Q: How does a binder cover a site where greasy side chains lie among charged and polar ones, spread over helices and a loop? The target is an archaeal DUF1844 domain-containing protein, and the binder is a 63-residue minibinder with two helices.

Target: MNNPTDIFSDEKSERLFAVIQMLQRSALMNLGAIPDHEGMVHFNLGEAKAAIDAVEAIQTKTEGNLSTTEEAILKGTLSELRMIFVKAPEQQALIEAEMARQEELKQTYTNPEDAPSEVIHTDAGKEEE

Starting binder: MTEKEKHLAEIAERYEEAKKLYDGIAATVKRKGYASDGDKASLSLLADYMGLLTILYNELANA

Computed backbone of the complex, before any changes:
């Protein structure tokens, strides 16, 4: 019997790992590690932890039922998601500090007394003339 | 070896193992001229796994 080239021990493992991929993507989006489908970075560490905990539950419930390759990938996935989770609060703090700085600059920059805008003599509002 | 260097080496080893699997499947798909559903799912999983390893590697290496 010549096995297919794929890595899954059977079709149920293929379906199981499709679910694991979905959980991985959810965790990474909520860890600010990949953008969401609108291209924005955000953090929801509670949701990320829930996804990672679900991957751990899958690992526990499938113990003894996975091939060596399947087991290695699941172990590596869980390990690396946990490490990214540990680092995420620092990343979130950096991003939030940058957003606060940008908002502060925006308020300062848009203050009328800073408007150098003597703009000029275009038709739409010419200024000044 | 520092703990950071040890961890980076572990990630690289996992990446190399995943890449060998990926390249083997990709080469077989090229030779036979089609990809089964299992082949496509395998390549997708391995690509996502290598992407995950790359994300952490870059975070630890701190470019």
């Amino acid at each position: 019997m010549n096995n297919p080239t794929d890595i899954f021990s059977d079709e149920k493992s293929e379906r199981l790992f499709a679910v694991i991929q979905m959980l991985q993507r959810s965790a990474l989006m909520n860890l600010g590690a990949i953008p969401d489908h609108e291209g924005m970075v955000h953090f929801n560490l509670g949701e990320a932890k829930a996804a990672i905990d679900a991957v751990e539950a899958i690992q526990t419930k499938t113990e003894g039922n996975l091939s060596t390759t399947e087991e290695a990938i699941l172990k590596g996935t869980l390990s690396e998601l946990r490490m990214i989770f540990v680092k995420a609060p620092e990343q979130q703090a950096l991003i939030e500090a940058e957003m606060a700085r940008q908002e502060e600059l925006k308020q300062t920059y848009t203050n009328p007394e800073d408007a150098p805008s003597e703009v000029i003599h275009t038709d739409a509002g010419k200024e000044e003339e | 070896m520092t703990e950071k260097e040890k961890h980076l080496a572990e990630i690289a080893e996992r990446y190399e193992e995943a890449k060998k699997l990926y390249d083997g499947i990709a080469a077989t798909v090229k030779r036979k001229g089609y990809a089964s559903d299992g082949d496509k799912a395998s390549l997708s999983l391995l690509a996502d796994y290598m992407g995950l390893l790359t994300i952490l590697y870059n975070e630890l290496a701190n470019a």

A: It has to bury nonpolar surface while leaving polar groups either a partner or access to water. All the structures and binding outcomes discussed here are computed, and none is measured. Each variant is built on the incumbent, the best design so far, and compared with it.

Q: Binder D48, on helix 2, forms a salt bridge with target R25 and hydrogen bonds with Q21 and, through its backbone, Q24. What does D48→N do?

A: Computed binding goes down. Only the backbone bond to target Q24 survives. Asparagine is about the size of aspartate, so the missing carboxylate is the likely cause.

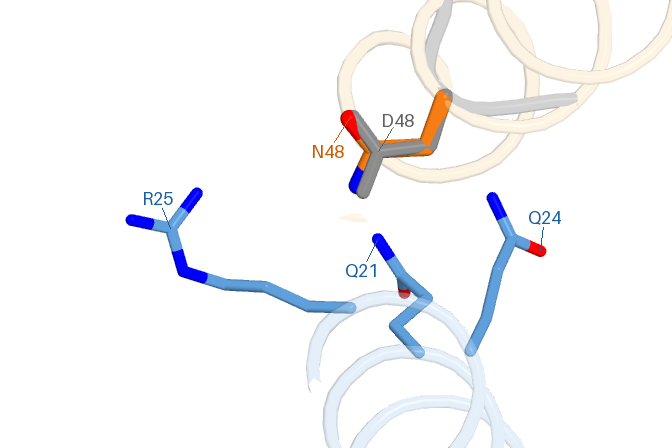
D48→N beside target Q21, Q24 and R25, with the old side chain gray, the new one orange and target residues blue. Each close-up shows one of several predicted models, with close polar atoms joined by dashes; a bond that most other predictions lack is treated as absent in the text.

Q: What about A41→E, where a helix 2 alanine rests against target F8 and E14?

A: The predicted loss is large, and the binder cannot be placed reliably. Glutamate probably crowds the spot while bringing a negative charge close to target E14.

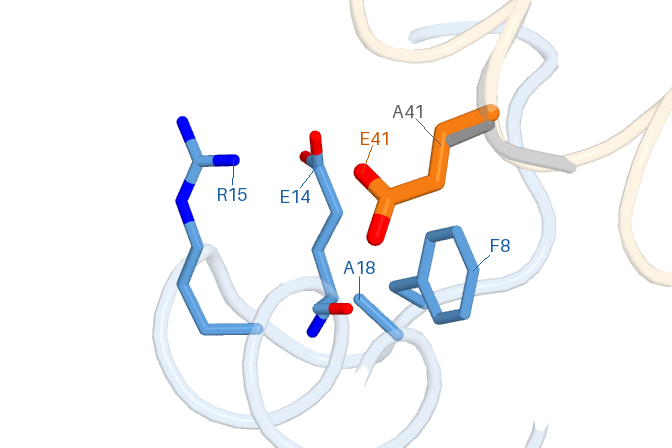
A41→E overlaid on the incumbent's pose, with target F8, E14, R15 and A18.

Q: Further along helix 2, L53 lies against target E80. How does L53→Y fare?

A: It is predicted to impair binding severely. There is no dependable model of the complex, so poor accommodation of the larger ring is only a guess.

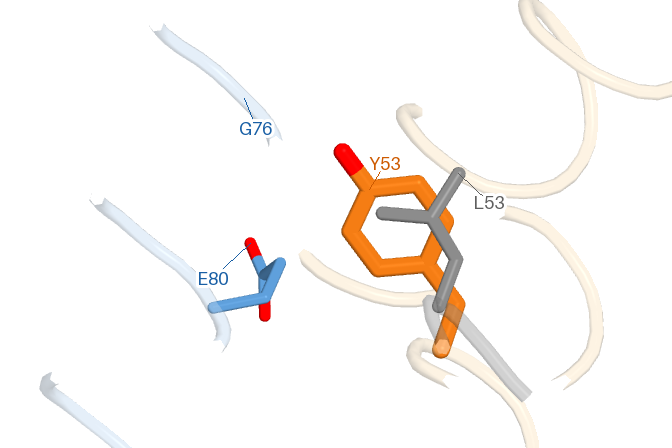
L53→Y with target G76 and E80.

Q: On helix 1, H7 contacts target M83, and I25 grazes target T5, D6 and I7. What follows from H7→M + I25→R?

A: Computed binding drops sharply. Binder M7 hardly reaches target M83, and R25 hydrogen-bonds to target T5. Binder Y49 gains a hydrogen bond to target E80, but S42 loses its contact with target D6 and its bond to the I7 backbone. Neither mutation can be blamed separately.

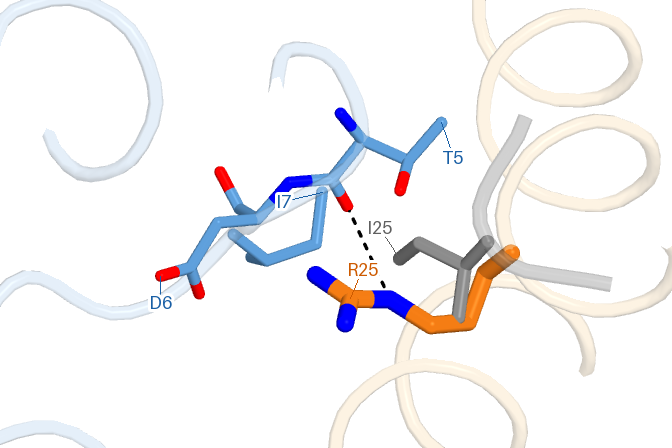
I25→R with target T5, D6 and I7.

Q: And G38→E + L46→F on helix 2? G38 brushes target D6, F8 and E14, while L46 leans on target I7.

A: The predicted effect is strongly negative, and no convincing binding mode emerges. Glutamate may be repelled by the target's acids, phenylalanine may be too bulky, or both.

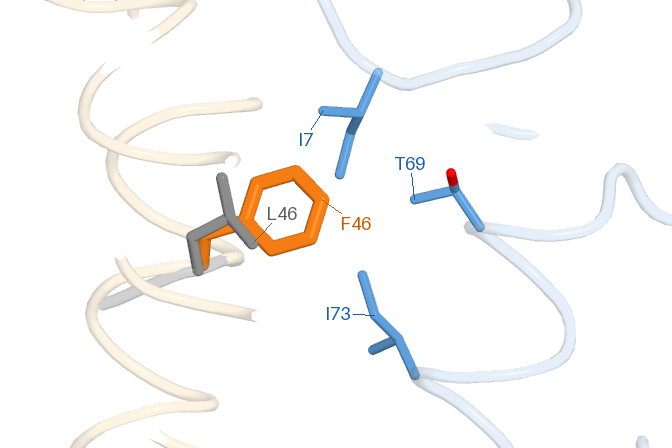
L46→F overlaid on the incumbent's pose, with target I7, T69 and I73.

Q: Returning to the aspartate that engages target Q21, Q24 and R25, what happens with D48→R?

A: This is expected to reduce affinity greatly, and the binder's placement becomes uncertain. A long cation would face target R25. Together with the asparagine result, that suggests this position needs its negative charge.

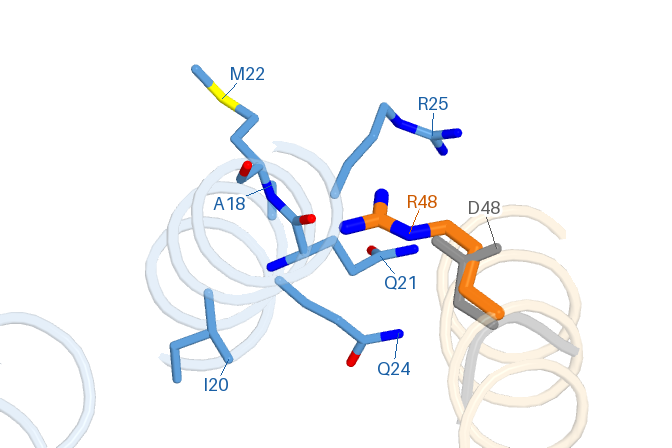
D48→R overlaid on the incumbent's pose, near target Q21, Q24 and R25.

Q: G38→R + A63→S changes the glycine near target D6, F8 and E14, plus the binder's terminal alanine, which has no stable contact. What results?

A: A predicted gain, making this variant the incumbent. R38 lies against all three target residues and forms salt bridges with D6 and E14, while S63 just skims target K87. Binder S42 loses its contact with target D6 and its bond to the I7 backbone, so these appear dispensable. Charge pairing is a plausible explanation, although neither mutation is tested alone.

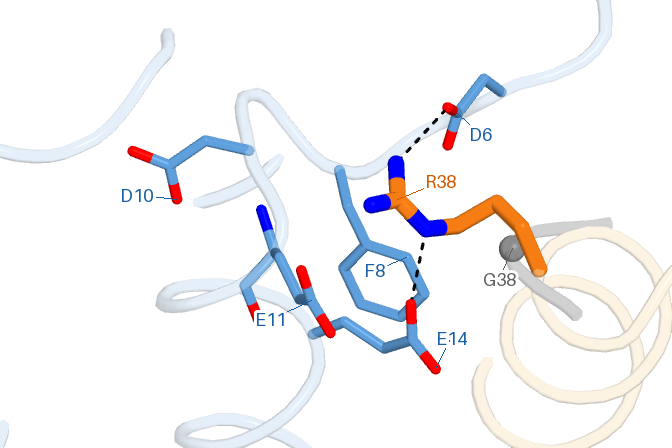
G38→R with target D6, F8, D10, E11 and E14.

Q: T28, on helix 1, touches T5 in the target's loop. Does T28→E matter?

A: Computed binding is about level, so the incumbent stays. Glutamate makes only faint contact with target T5, suggesting that the threonine's contact contributes little.

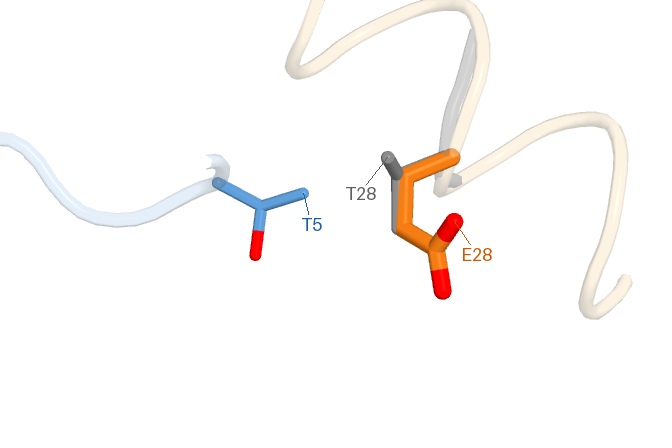
T28→E with target T5.

Q: Near the end of helix 2, E59 only just reaches target I84, K87 and Q91. What of E59→I?

A: Computed binding goes up, and the mutation is carried forward. Isoleucine settles against all three. It probably suits target I84 and the hydrocarbon stretches of K87 and Q91, since even polar residues offer nonpolar surface.

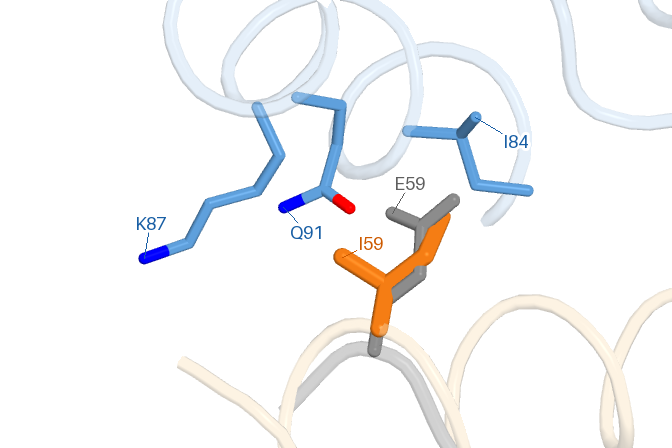
E59→I with target I84, K87 and Q91.

Q: Binder L45, on helix 2, nestles among target I7, F8, F17, Q21 and I73. How does L45→I compare?

A: It gives a predicted loss. Isoleucine misses target I73 but keeps the others, and binder H7, R38 and D48 add contacts. Branching nearer the backbone may fit less well in this design, though the contacts do not settle the cause.

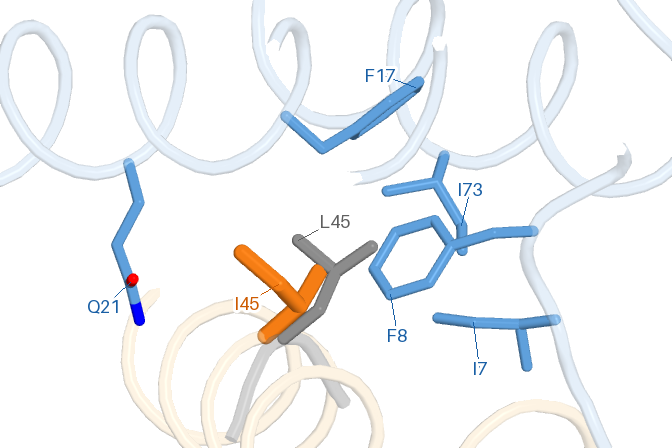
L45→I with target I7, F8, F17, Q21 and I73.

Q: What does T28→N do to the helix 1 threonine beside target T5?

A: Predicted affinity is essentially unchanged, and threonine stays. Asparagine preserves the contact. As with glutamate, the position seems tolerant.

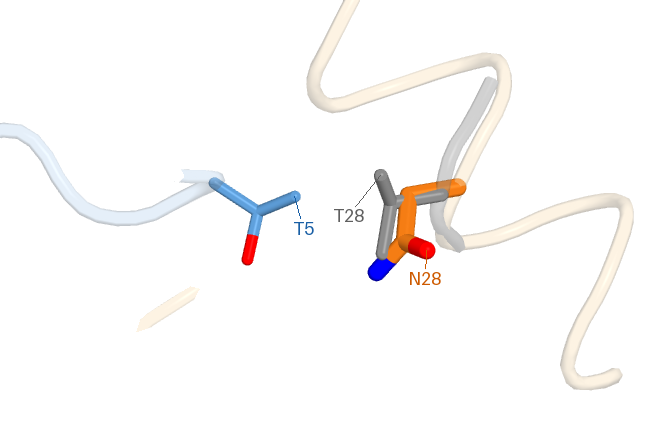
T28→N with target T5.

Q: And T28→P + S42→M? T28 meets target T5, and S42, on helix 2, meets target I7.

A: The predicted effect is neutral, so neither is kept. Proline has no lasting target contact, while methionine spreads across target D6, I7 and F8. The changes may each matter little, or they may cancel.

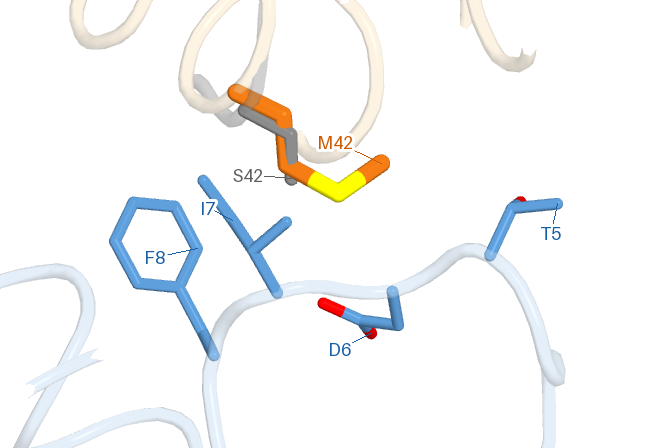
S42→M with target T5, D6, I7 and F8.

Q: How about A41→M, at the alanine against target F8 and E14?

A: It is expected to reduce affinity. Methionine keeps both contacts and reaches target A18. Among other shifts, binder R38 stops packing against target D6, and L45 leaves target Q21. Both larger replacements do worse than alanine, which points to limited room.

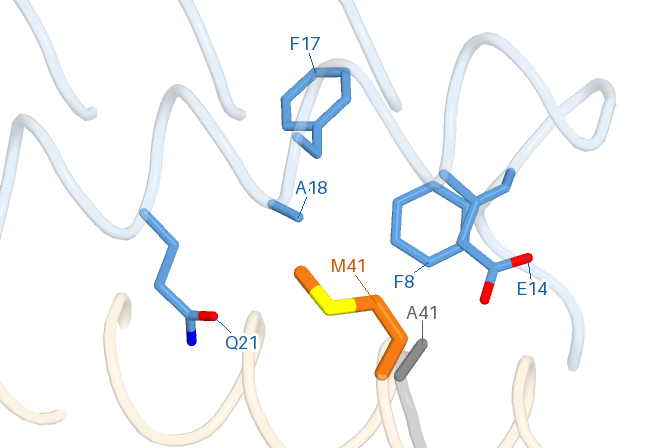
A41→M with target F8, E14, F17, A18 and Q21.

Q: L56, on helix 2, presses against target E80, M83 and I84. What comes of L56→A?

A: It is predicted to improve binding and joins the incumbent. Alanine still touches target E80 and I84, while binder H7 now contacts target M83 and E80, hydrogen-bonding to the latter. Binder R14 loses its salt bridge to target E80, and binder L53 and I55 lose contact with target E80 and L28, respectively. Removing bulk may let the neighbors settle more favorably.

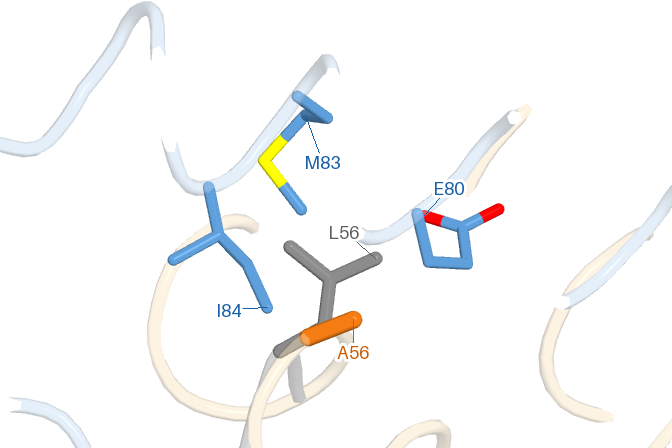
L56→A with target E80, M83 and I84.

Q: H7 now engages target E80 and M83, and S44, on helix 2, hydrogen-bonds to target Q21. What about H7→Q + S44→T?

A: Computed binding hardly moves, and the incumbent stands. Q7 has no consistent partner, and T44 only brushes target Q21. Binder R14 trades a bond to the target A72 backbone for its E80 salt bridge, while binder D48 loses its bridge to target R25. The contacts do not explain why these losses cost so little.

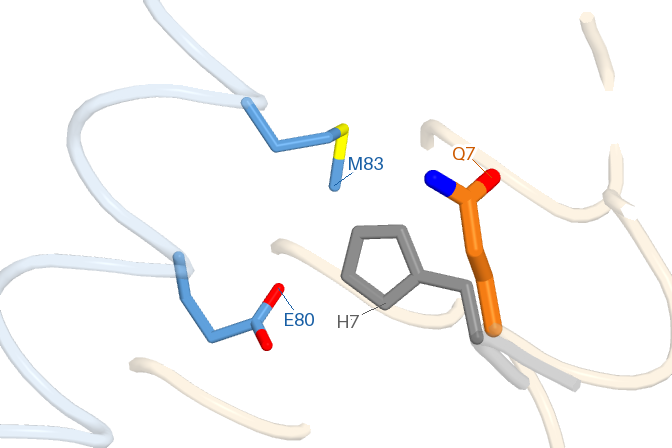
H7→Q with target E80 and M83.

Q: L46→V shortens the helix 2 leucine resting on target I7. With what result?

A: There is no clear predicted gain or loss, and leucine stays. Valine still reaches target I7, so the extra length seems unnecessary.

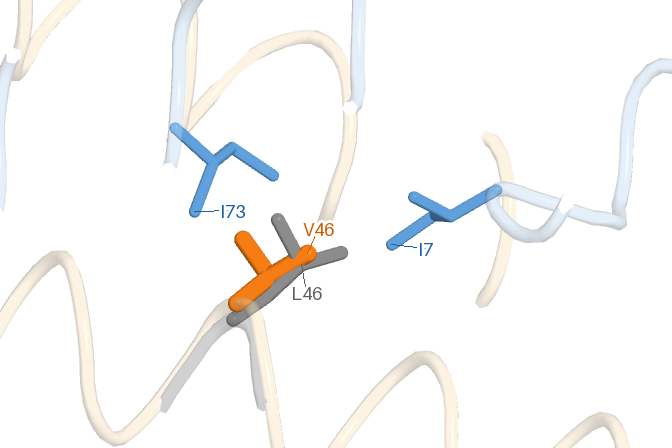
L46→V with target I7 and I73.

Q: L21, on helix 1, lies against target P4 and I7. How does L21→Y do?

A: Expected affinity stays much the same, so it is not adopted. Tyrosine retains both contacts and also touches and hydrogen-bonds to target T69. That bond may merely replace one to water.

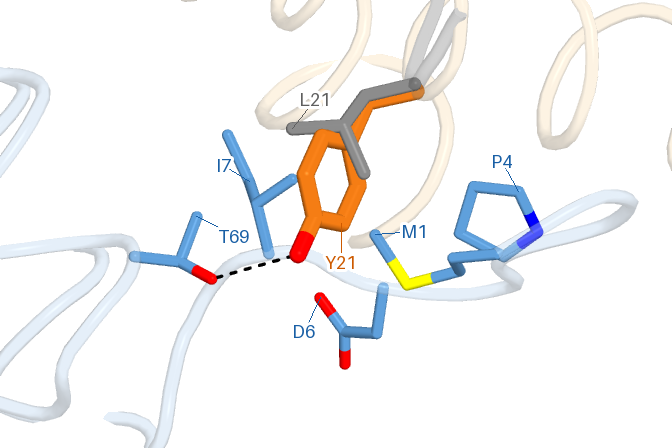
L21→Y near target P4, I7 and T69.

Q: L52, on helix 2, is surrounded by target Q24, L28, T77, E80 and L81. What happens with L52→Q?

A: Computed binding holds roughly steady, and leucine remains. Glutamine touches all but E80, and hydrogen-bonds to target Q24 and the T77 backbone. Those bonds plausibly offset the cost of burying an amide.

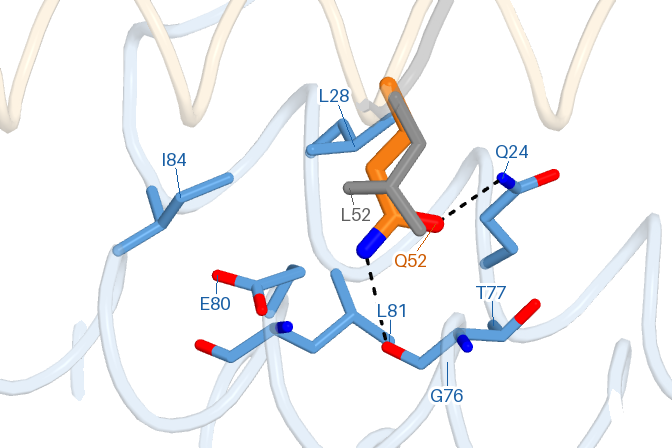
L52→Q near target Q24, L28, T77, E80 and L81.

Q: With A56 in place, binder L45 still meets target I7, F8, F17, Q21 and I73. What does L45→I do here?

A: The predicted effect is about neutral, and the incumbent is retained. Isoleucine loses target I7 and I73, while binder D48 adds packing against target Q21. The same mutation gives a predicted loss alongside binder L56, so its cost seems to depend on context, and losing I73 cannot alone explain it.

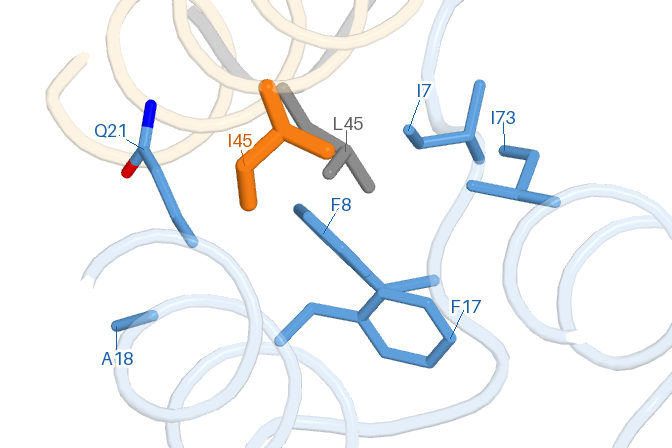
L45→I with target I7, F8, F17, A18, Q21 and I73.

Q: Which design is best overall?

A: The one carrying G38→R + L56→A + E59→I + A63→S. It shows a large predicted gain over the start, with a confidently modelled interface in which S63 now hydrogen-bonds to target K87.

Final binder: MTEKEKHLAEIAERYEEAKKLYDGIAATVKRKGYASDRDKASLSLLADYMGLLTIAYNILANS

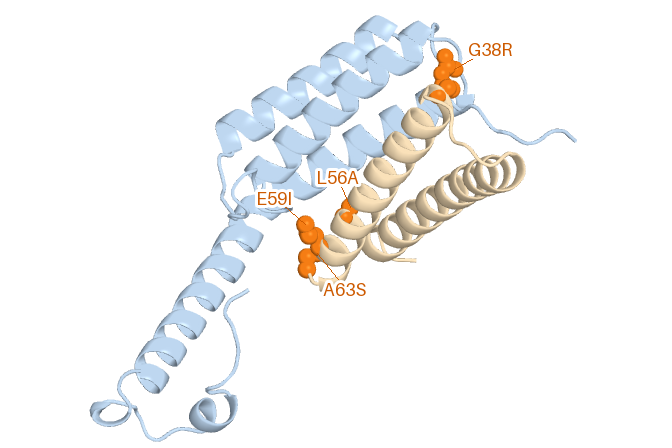
The final complex, with the target pale blue, the binder pale orange and side chains that differ from the start as orange spheres.

Q: What does this target want from a binder?

A: The predictions favor an interface carried mainly by helix 2, with matched charges: aspartate at binder position 48 facing target Q21 and R25, and probably arginine at 38 facing target D6 and E14, though that evidence comes paired with binder S63.

They also favor nonpolar side chains sized to their spaces. On the binder, that means alanine at 41 and 56, leucine as the safer choice at 45, and isoleucine at 59 against target I84. Binder position 52 accepts leucine or a hydrogen-bonded glutamine, 46 accepts leucine or valine, and 21 and 28 tolerate the changes tried.

The predictions argue against neutralizing or reversing the charge at binder position 48, enlarging 41, or placing tyrosine at 53. They also disfavor H7→M + I25→R and G38→E + L46→F as pairs. Added contacts alone do not reliably raise computed binding.